The target was an alpha/beta fold hydrolase from Pseudomonadota, possibly just one domain of the full protein. Its binding site was a largely hydrophobic surface, centred on a beta strand with helices and loops on either side.

Target sequence: MSGFAGHVDVGDGHEIYAELTGPEDAPAALFLHGGPGSGCQPAHRALFPEATRLLMFDQRGAGRSRPHGARHANTTAHLIRDIEALRARFAIDRWLVVGGSWGATLTLAYALAHPERVSGIVLRAVFLGTRAELETAFLDTLPR

Starting minibinder, 73 residues: DEEEIEEIMEEIEERAEELAEKGIKVAVLFALKSSSREGVEEFYEQTKKFIEQVEKGEVKFTPKILIFDDDDD

A model of the two together, with the target as the first chain:
Amino acid sequence: MSGFAGHVDVGDGHEIYAELTGPEDAPAALFLHGGPGSGCQPAHRALFPEATRLLMFDQRGAGRSRPHGARHANTTAHLIRDIEALRARFAIDRWLVVGGSWGATLTLAYALAHPERVSGIVLRAVFLGTRAELETAFLDTLPR
Amino acid sequence: DEEEIEEIMEEIEERAEELAEKGIKVAVLFALKSSSREGVEEFYEQTKKFIEQVEKGEVKFTPKILIFDDDDD
Repeated sequence: MSGFAGHVDVGDGHEIYAELTGPEDAPAALFLHGGPGSGCQPAHRALFPEATRLLMFDQRGAGRSRPHGARHANTTAHLIRDIEALRARFAIDRWLVVGGSWGATLTLAYALAHPERVSGIVLRAVFLGTRAELETAFLDTLPR
Repeated sequence: DEEEIEEIMEEIEERAEELAEKGIKVAVLFALKSSSREGVEEFYEQTKKFIEQVEKGEVKFTPKILIFDDDDD
């Protein structure tokens, strides 16, 4: 089976919703959504060529992931662990990682933690112009 | 406020440069919030172009700053 749409149990009481689309032998990519907690959307898939094997997932507490709104065990380290669990589950060796807003910060944190798994990154950051939003999006998650 | 955004952008660029030194292909696109439909559409189309370029290996490390200001702030 070349695709997937469903929930993955990542432990800690979280089930994350993931979608894998695109041809099995195509270059792999990962999209990391930003805030708020609505998760991945069809417009995110449309950013990629149809011939990209793309994984999208709703981060812990977001979108279709369960429990919705949950904040326990929902740190950057937990999210990085989830990304690696999904990569391994779908037998992806290395991938392009694309993130927007909060997802751009998570993309950096993931790539710094697992540079051997990342072939490239695209960071797209949309700033709302408030210091609190920027500090929340970036300062809480970047390595020191 | 604008100075704080620039500081955060610089931090992102520093981390991205670290990754580029490890051989990771990096494209960075910054955008300020836009209320215009045309600005949002342009940002979306530029993102698609960068993704294609990185997939093809045509970008080694090139931070790009694209500011999509709207008419009415």

Any effect on binding described here, like every structure, was predicted by computation and is not a laboratory result.

In the starting design, binder residues 25 to 33 ran alongside target residues 119 to 127, paired through backbone hydrogen bonds. The binder's first helix lay on one side of this pairing, against target L108, L112 and F127. Its second helix lay on the other, against target L47, V122 and R124. Each mutant was built from the best binder so far, the incumbent, and compared with it.

## Mutant 1: K22R

Binder K22, at the end of the first helix, rested against target P115. Changing it to arginine was predicted to weaken binding, so lysine stayed. The arginine kept the positive charge and still touched P115, and the contacts offered no clear reason for the loss.

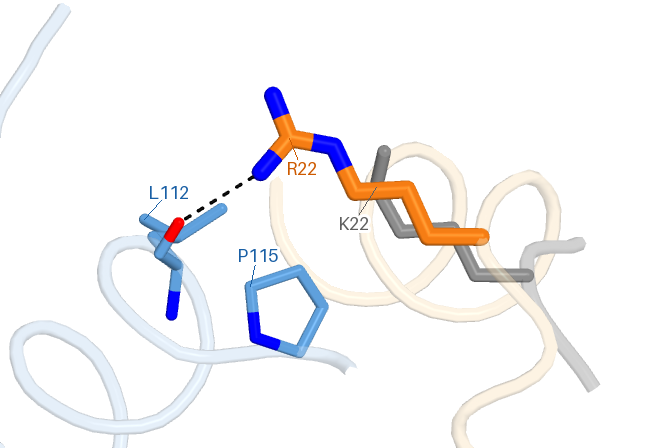
Binder mutation K22R beside target L112 and P115, with the old side chain in gray, the new one in orange and target residues in blue. Each close-up shows one of several predicted models, with close polar atoms joined by dashes; only those that persist from model to model count as bonds in the text.

## Mutant 2: I24V and I51T

Two binder isoleucines were shortened together. I24, in the loop before the strand, touched target P115, V118 and G120, while I51, in the second helix, sat among target L47, F48, V98 and V122. Predicted affinity was lower, and the pair was dropped. The mutant could not be placed reliably on the target. Poorer hydrophobic packing was a plausible cause, though this comparison could not assign it to either position.

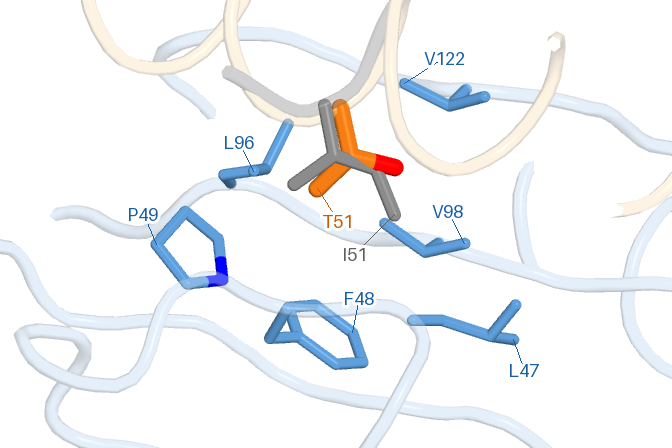
Binder mutation I51T among target L47, F48, P49, L96, V98 and V122.

## Mutant 3: V40R and Y44F

Both mutations fell in the binder's second helix. V40 had no consistent partner, whereas Y44 leaned on target A43 and L47 and hydrogen-bonded to the A43 backbone. Predicted binding was essentially unchanged, and the incumbent remained. R40 found no lasting contact either, and F44 lost the hydrogen bond but lay against target A46 and L47. The tyrosine hydroxyl therefore looked dispensable, unless the mutations offset each other.

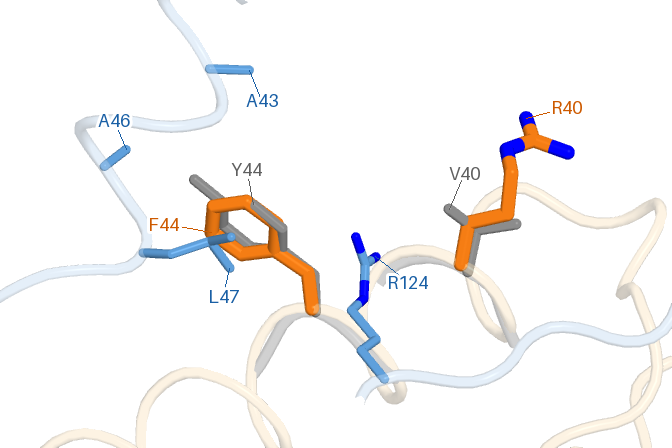
Binder mutations Y44F and V40R, shown with target A43, A46, L47 and R124.

## Mutant 4: I51T

This time the only mutation was threonine for binder I51, which occupied the patch formed by target L47, F48, V98 and V122. The mutant was expected to be a weaker binder and was not kept. Its bound position was uncertain. Threonine is branched like isoleucine but is smaller and carries a hydroxyl, which probably suited these nonpolar neighbours poorly.

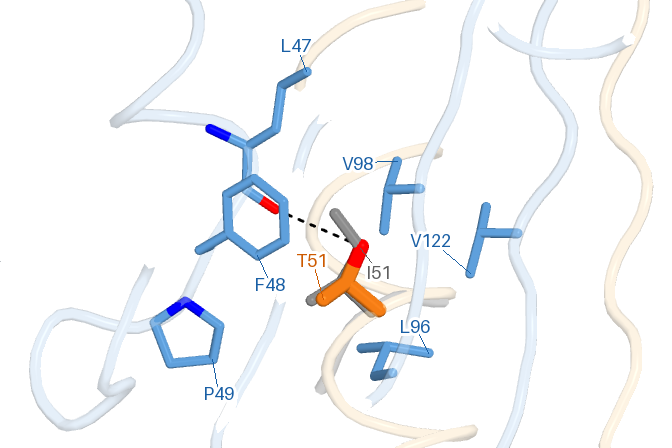
Threonine replacing binder I51, surrounded by target L47, F48, P49, L96, V98 and V122.

## Mutant 5: I51F

Phenylalanine put a larger hydrophobic group where binder I51 met the same target patch. Predicted binding was sharply reduced, and isoleucine stayed. Again, no dependable complex emerged. Taken with threonine, this suggested that shape mattered as well as hydrophobicity, since a rigid ring may not fit a space that suits a branched aliphatic chain.

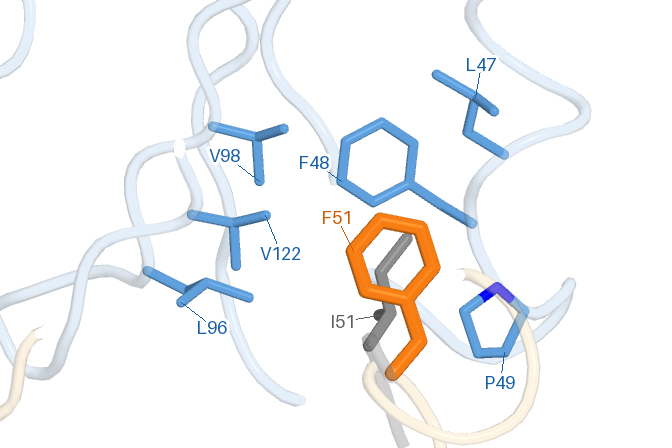
Binder mutation I51F among target L47, F48, P49, L96, V98 and V122.

## Mutant 6: K25P and A31L

These mutations sat near opposite ends of the binder strand. K25, in the preceding loop, made backbone hydrogen bonds with target S119 and I121, and A31 did the same with target A125 and F127. Together they were predicted to strengthen binding, and this mutant became the incumbent.

L31 kept its backbone bonds and added side-chain contact with target V126 and L128. P25, which has no amide hydrogen to donate, lost the S119 bond but retained the one to I121. Elsewhere, binder L19 reached target I121, while the first helix lost contact with target L134 and a salt bridge to target R131. Leucine may have buried more surface and proline may have stiffened the entry to the strand, but their contributions were not separated here.

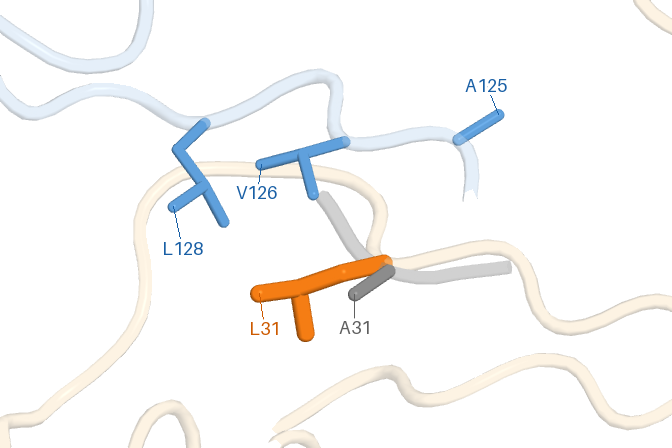
Binder mutation A31L next to target A125, V126 and L128.

## Mutant 7: I24V

Binder I24 now nestled among target P115, V118, G120 and I121, and valine shortened it by a single carbon. Predicted affinity was far lower, so the incumbent stood. No trustworthy bound arrangement was found. The full length of isoleucine was probably needed to anchor the loop in this hollow, however conservative the mutation looked.

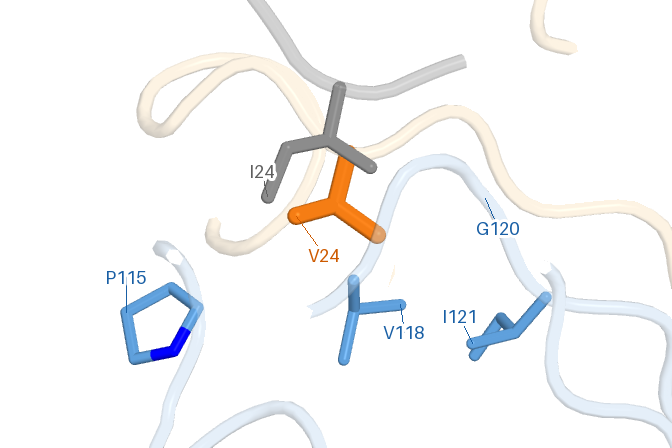
Binder mutation I24V against target P115, V118, G120 and I121.

## Mutant 8: E42K

This mutation reversed the charge of binder E42, a second-helix residue with no persistent target contact. Predicted binding was improved, and K42 was carried forward. The lysine had no stable partner either, so direct contacts did not explain the gain. It might have reflected a better charge balance in a very acidic binder.

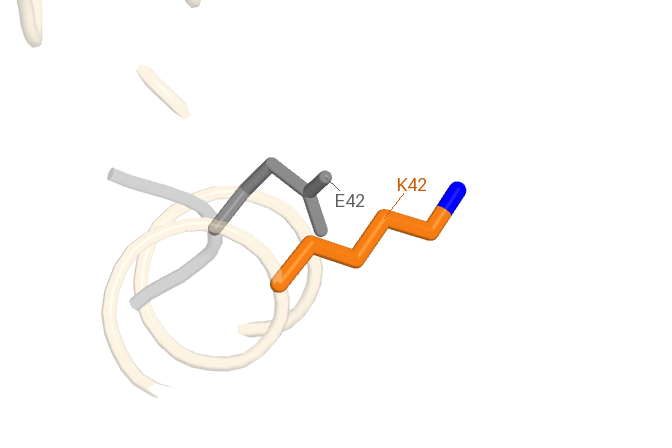
Binder mutation E42K, with no target residue near enough to be drawn.

## Mutant 9: R15L

In the incumbent, binder R15 extended from the first helix to touch target L108. Leucine in its place was predicted to weaken binding greatly and was discarded. L15 still touched L108, but binder M9 lost target F127 and binder L19 lost target I121. Arginine may have helped seat the helix as a whole, in a way that a shorter hydrophobic side chain could not.

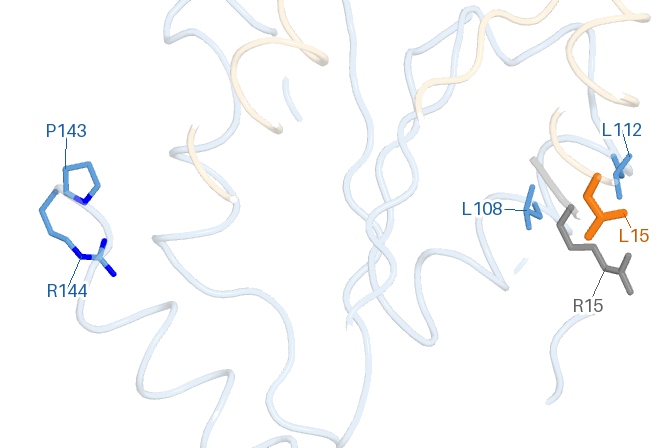
Binder mutation R15L near target L108, L112, P143 and R144.

## Mutant 10: I12Q and I24V

Binder I12, which touched target F138 from the first helix, became glutamine. Binder I24, against target P115, V118, G120 and I121, became valine. The result was expected to be a much weaker binder and was set aside. Its placement on the target was unresolved. Because I24V had already caused a large predicted loss alone, this said little about I12Q.

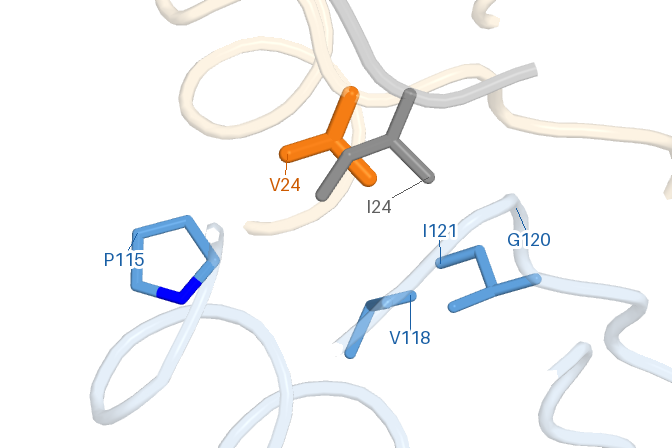
Valine replacing binder I24, shown with target P115, V118, G120 and I121.

## Mutant 11: P25M

Methionine replaced binder P25, which lay against target G120 and shared a backbone hydrogen bond with target I121. Predicted affinity was much lower, and proline was retained. M25 preserved the hydrogen bond but lost G120, and the binder shifted. Its L19 and I24 left target I121 and its L31 left target V126, although the first helix picked up some new contacts. Proline's ring plausibly held the loop in a shape that positioned its neighbours, something flexible methionine or the original lysine would do less well.

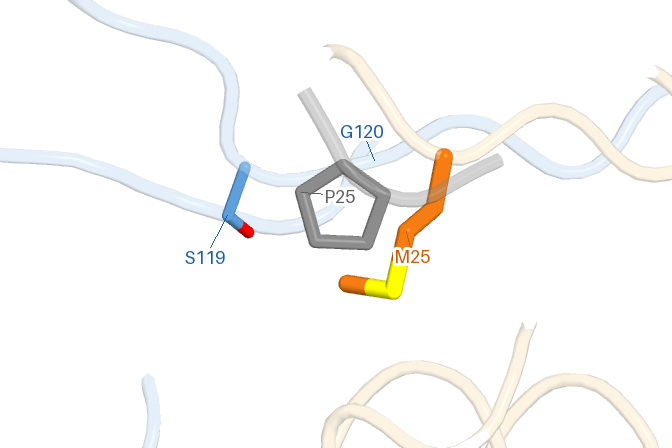
Binder mutation P25M beside target S119 and G120.

## Mutant 12: I12Q and R15L

Two first-helix residues changed together: I12, which touched target F138, and R15, which touched target L108. Predicted binding was severely reduced, and neither mutation was kept. The complex was too uncertain for its contacts to be read. Polar glutamine may have suited this hydrophobic face poorly, but R15L alone could have accounted for a large loss.

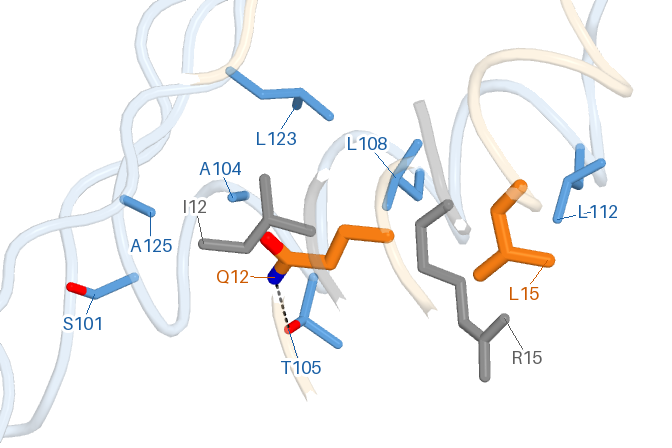
Binder mutations I12Q and R15L with nearby target residues, including A104, L108, L112 and L123.

## Mutant 13: R15N

Binder R15, resting on target L108, was next exchanged for the short, polar asparagine. This was predicted to weaken binding substantially, leaving the incumbent in place. N15 touched target L112 instead, and the binder moved, with its I8 and M9 losing target F127 and its L19 losing target I121. Both a nonpolar and a polar replacement had now disturbed the helix, pointing to a role for arginine's length or charge.

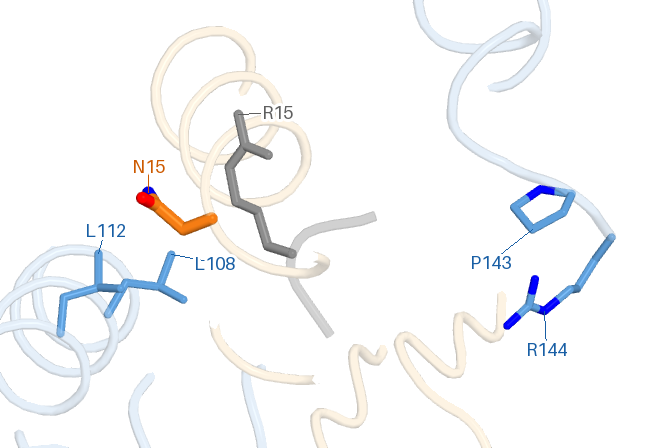
Binder mutation R15N near target L108, L112, P143 and R144.

## Mutant 14: T47S

Binder T47, in the second helix, touched target L47 and R124 and hydrogen-bonded to that arginine. Serine removed its methyl group while keeping the hydroxyl. Predicted affinity was higher, making this the new incumbent. S47 still touched and hydrogen-bonded to R124 but no longer reached target L47. The hydroxyl seemed to be the useful part, and losing the methyl may have eased crowding.

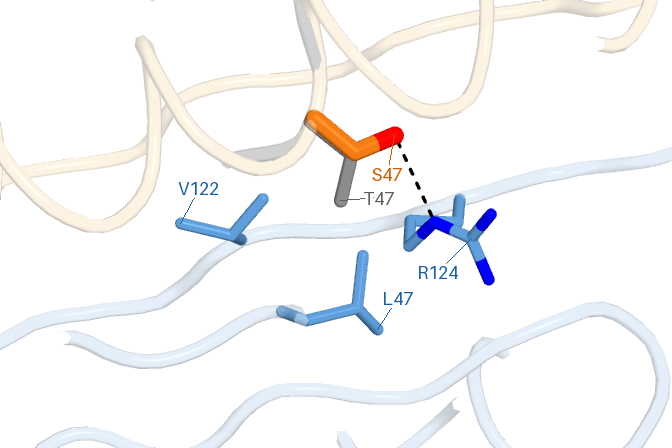
Binder mutation T47S beside target L47, V122 and R124.

## Mutant 15: K48M

Binder K48, also in the second helix, lay against target L47. Methionine offered a similar reach without the charge. The mutant was expected to be a far weaker binder, so lysine stayed. No reliable bound structure was available to explain why. Lysine may have served well by laying its carbon chain on the leucine while keeping its charged tip in water.

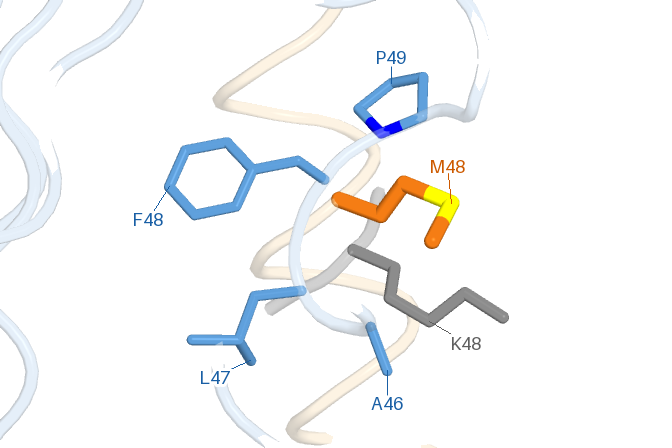
Binder mutation K48M near target A46, L47, F48 and P49.

## Mutant 16: I51T

Threonine was tried again at binder I51, which still contacted target L47, F48, V98 and V122 in the updated incumbent. Predicted binding was greatly reduced, and the mutation was rejected. The binder again lacked a well-defined position, suggesting that the gains elsewhere had not relieved the need to fill this patch.

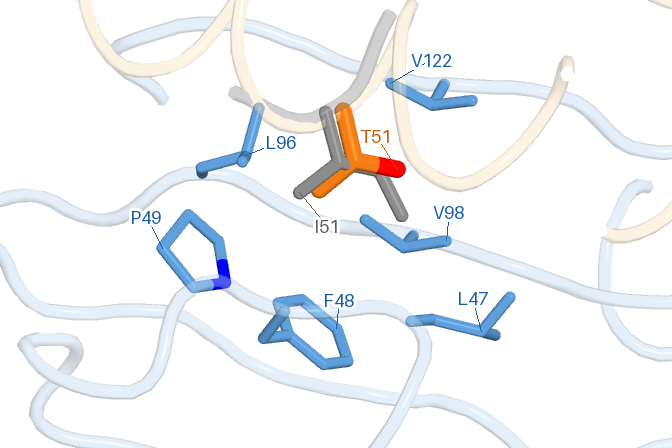
Binder mutation I51T, shown with target L47, F48, P49, L96, V98 and V122.

## Mutant 17: F43L and S47Q

In the second helix, binder F43 covered target R124 and V126, while binder S47 touched and hydrogen-bonded to R124. With leucine and glutamine in their places, predicted affinity was far lower, and the incumbent held. L43 made no sustained target contact, while Q47 kept the R124 hydrogen bond and touched target L47. The binder also shifted, pulling its I8 and M9 off target F127. Loss of the aromatic ring, extra bulk at binder position 47, or both could have been responsible.

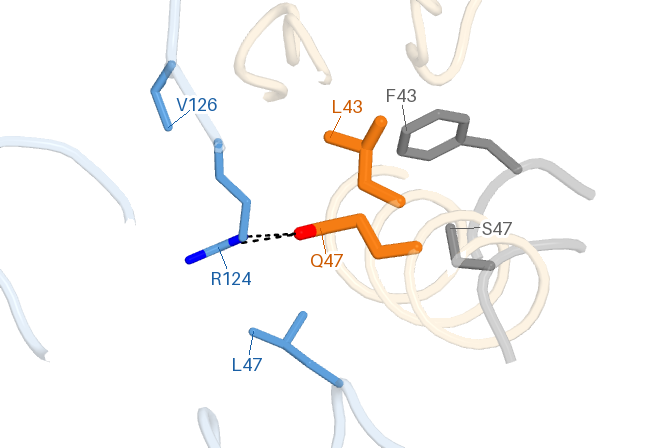
Binder mutations S47Q and F43L with target L47, R124 and V126.

## The best design and what the target favored

The best design was mutant 14, carrying K25P, A31L, E42K and T47S. It was expected to be a much stronger binder than the starting design, and its interface was modelled with confidence.

Final sequence: DEEEIEEIMEEIEERAEELAEKGIPVAVLFLLKSSSREGVEKFYEQSKKFIEQVEKGEVKFTPKILIFDDDDD

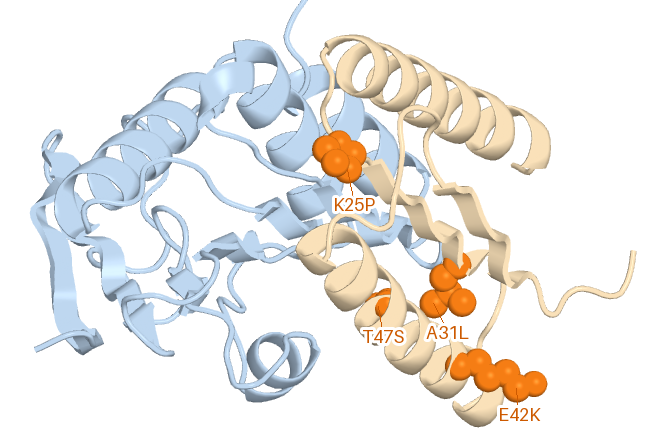
The whole final complex, with the target in pale blue, the binder in pale orange and side chains that differ from the start as orange spheres.

The predictions favored a binder strand paired with target I121 through F127, entered through a rigid proline at binder position 25. Leucine at 31 added hydrophobic contact, though it was never tested alone. Isoleucines at binder positions 24 and 51 appeared to anchor the two sides, one beside target P115 and V118, the other against target F48 and V98.

Along the binder's helices, the predictions preferred arginine at 15, lysine at 48 and a small hydroxyl side chain at 47 facing target R124, with lysine at 42 helping away from the interface. Binder position 44 seemed to accept either tyrosine or phenylalanine. The case for keeping binder I12 and F43 rested only on their contacts and on double mutants.

The changes to avoid, on these predictions, were shortening either isoleucine anchor, putting a polar or aromatic group at 51, loosening the proline loop, and replacing the long charged residues at 15 or 48 with hydrophobic ones just because they lay against a target leucine.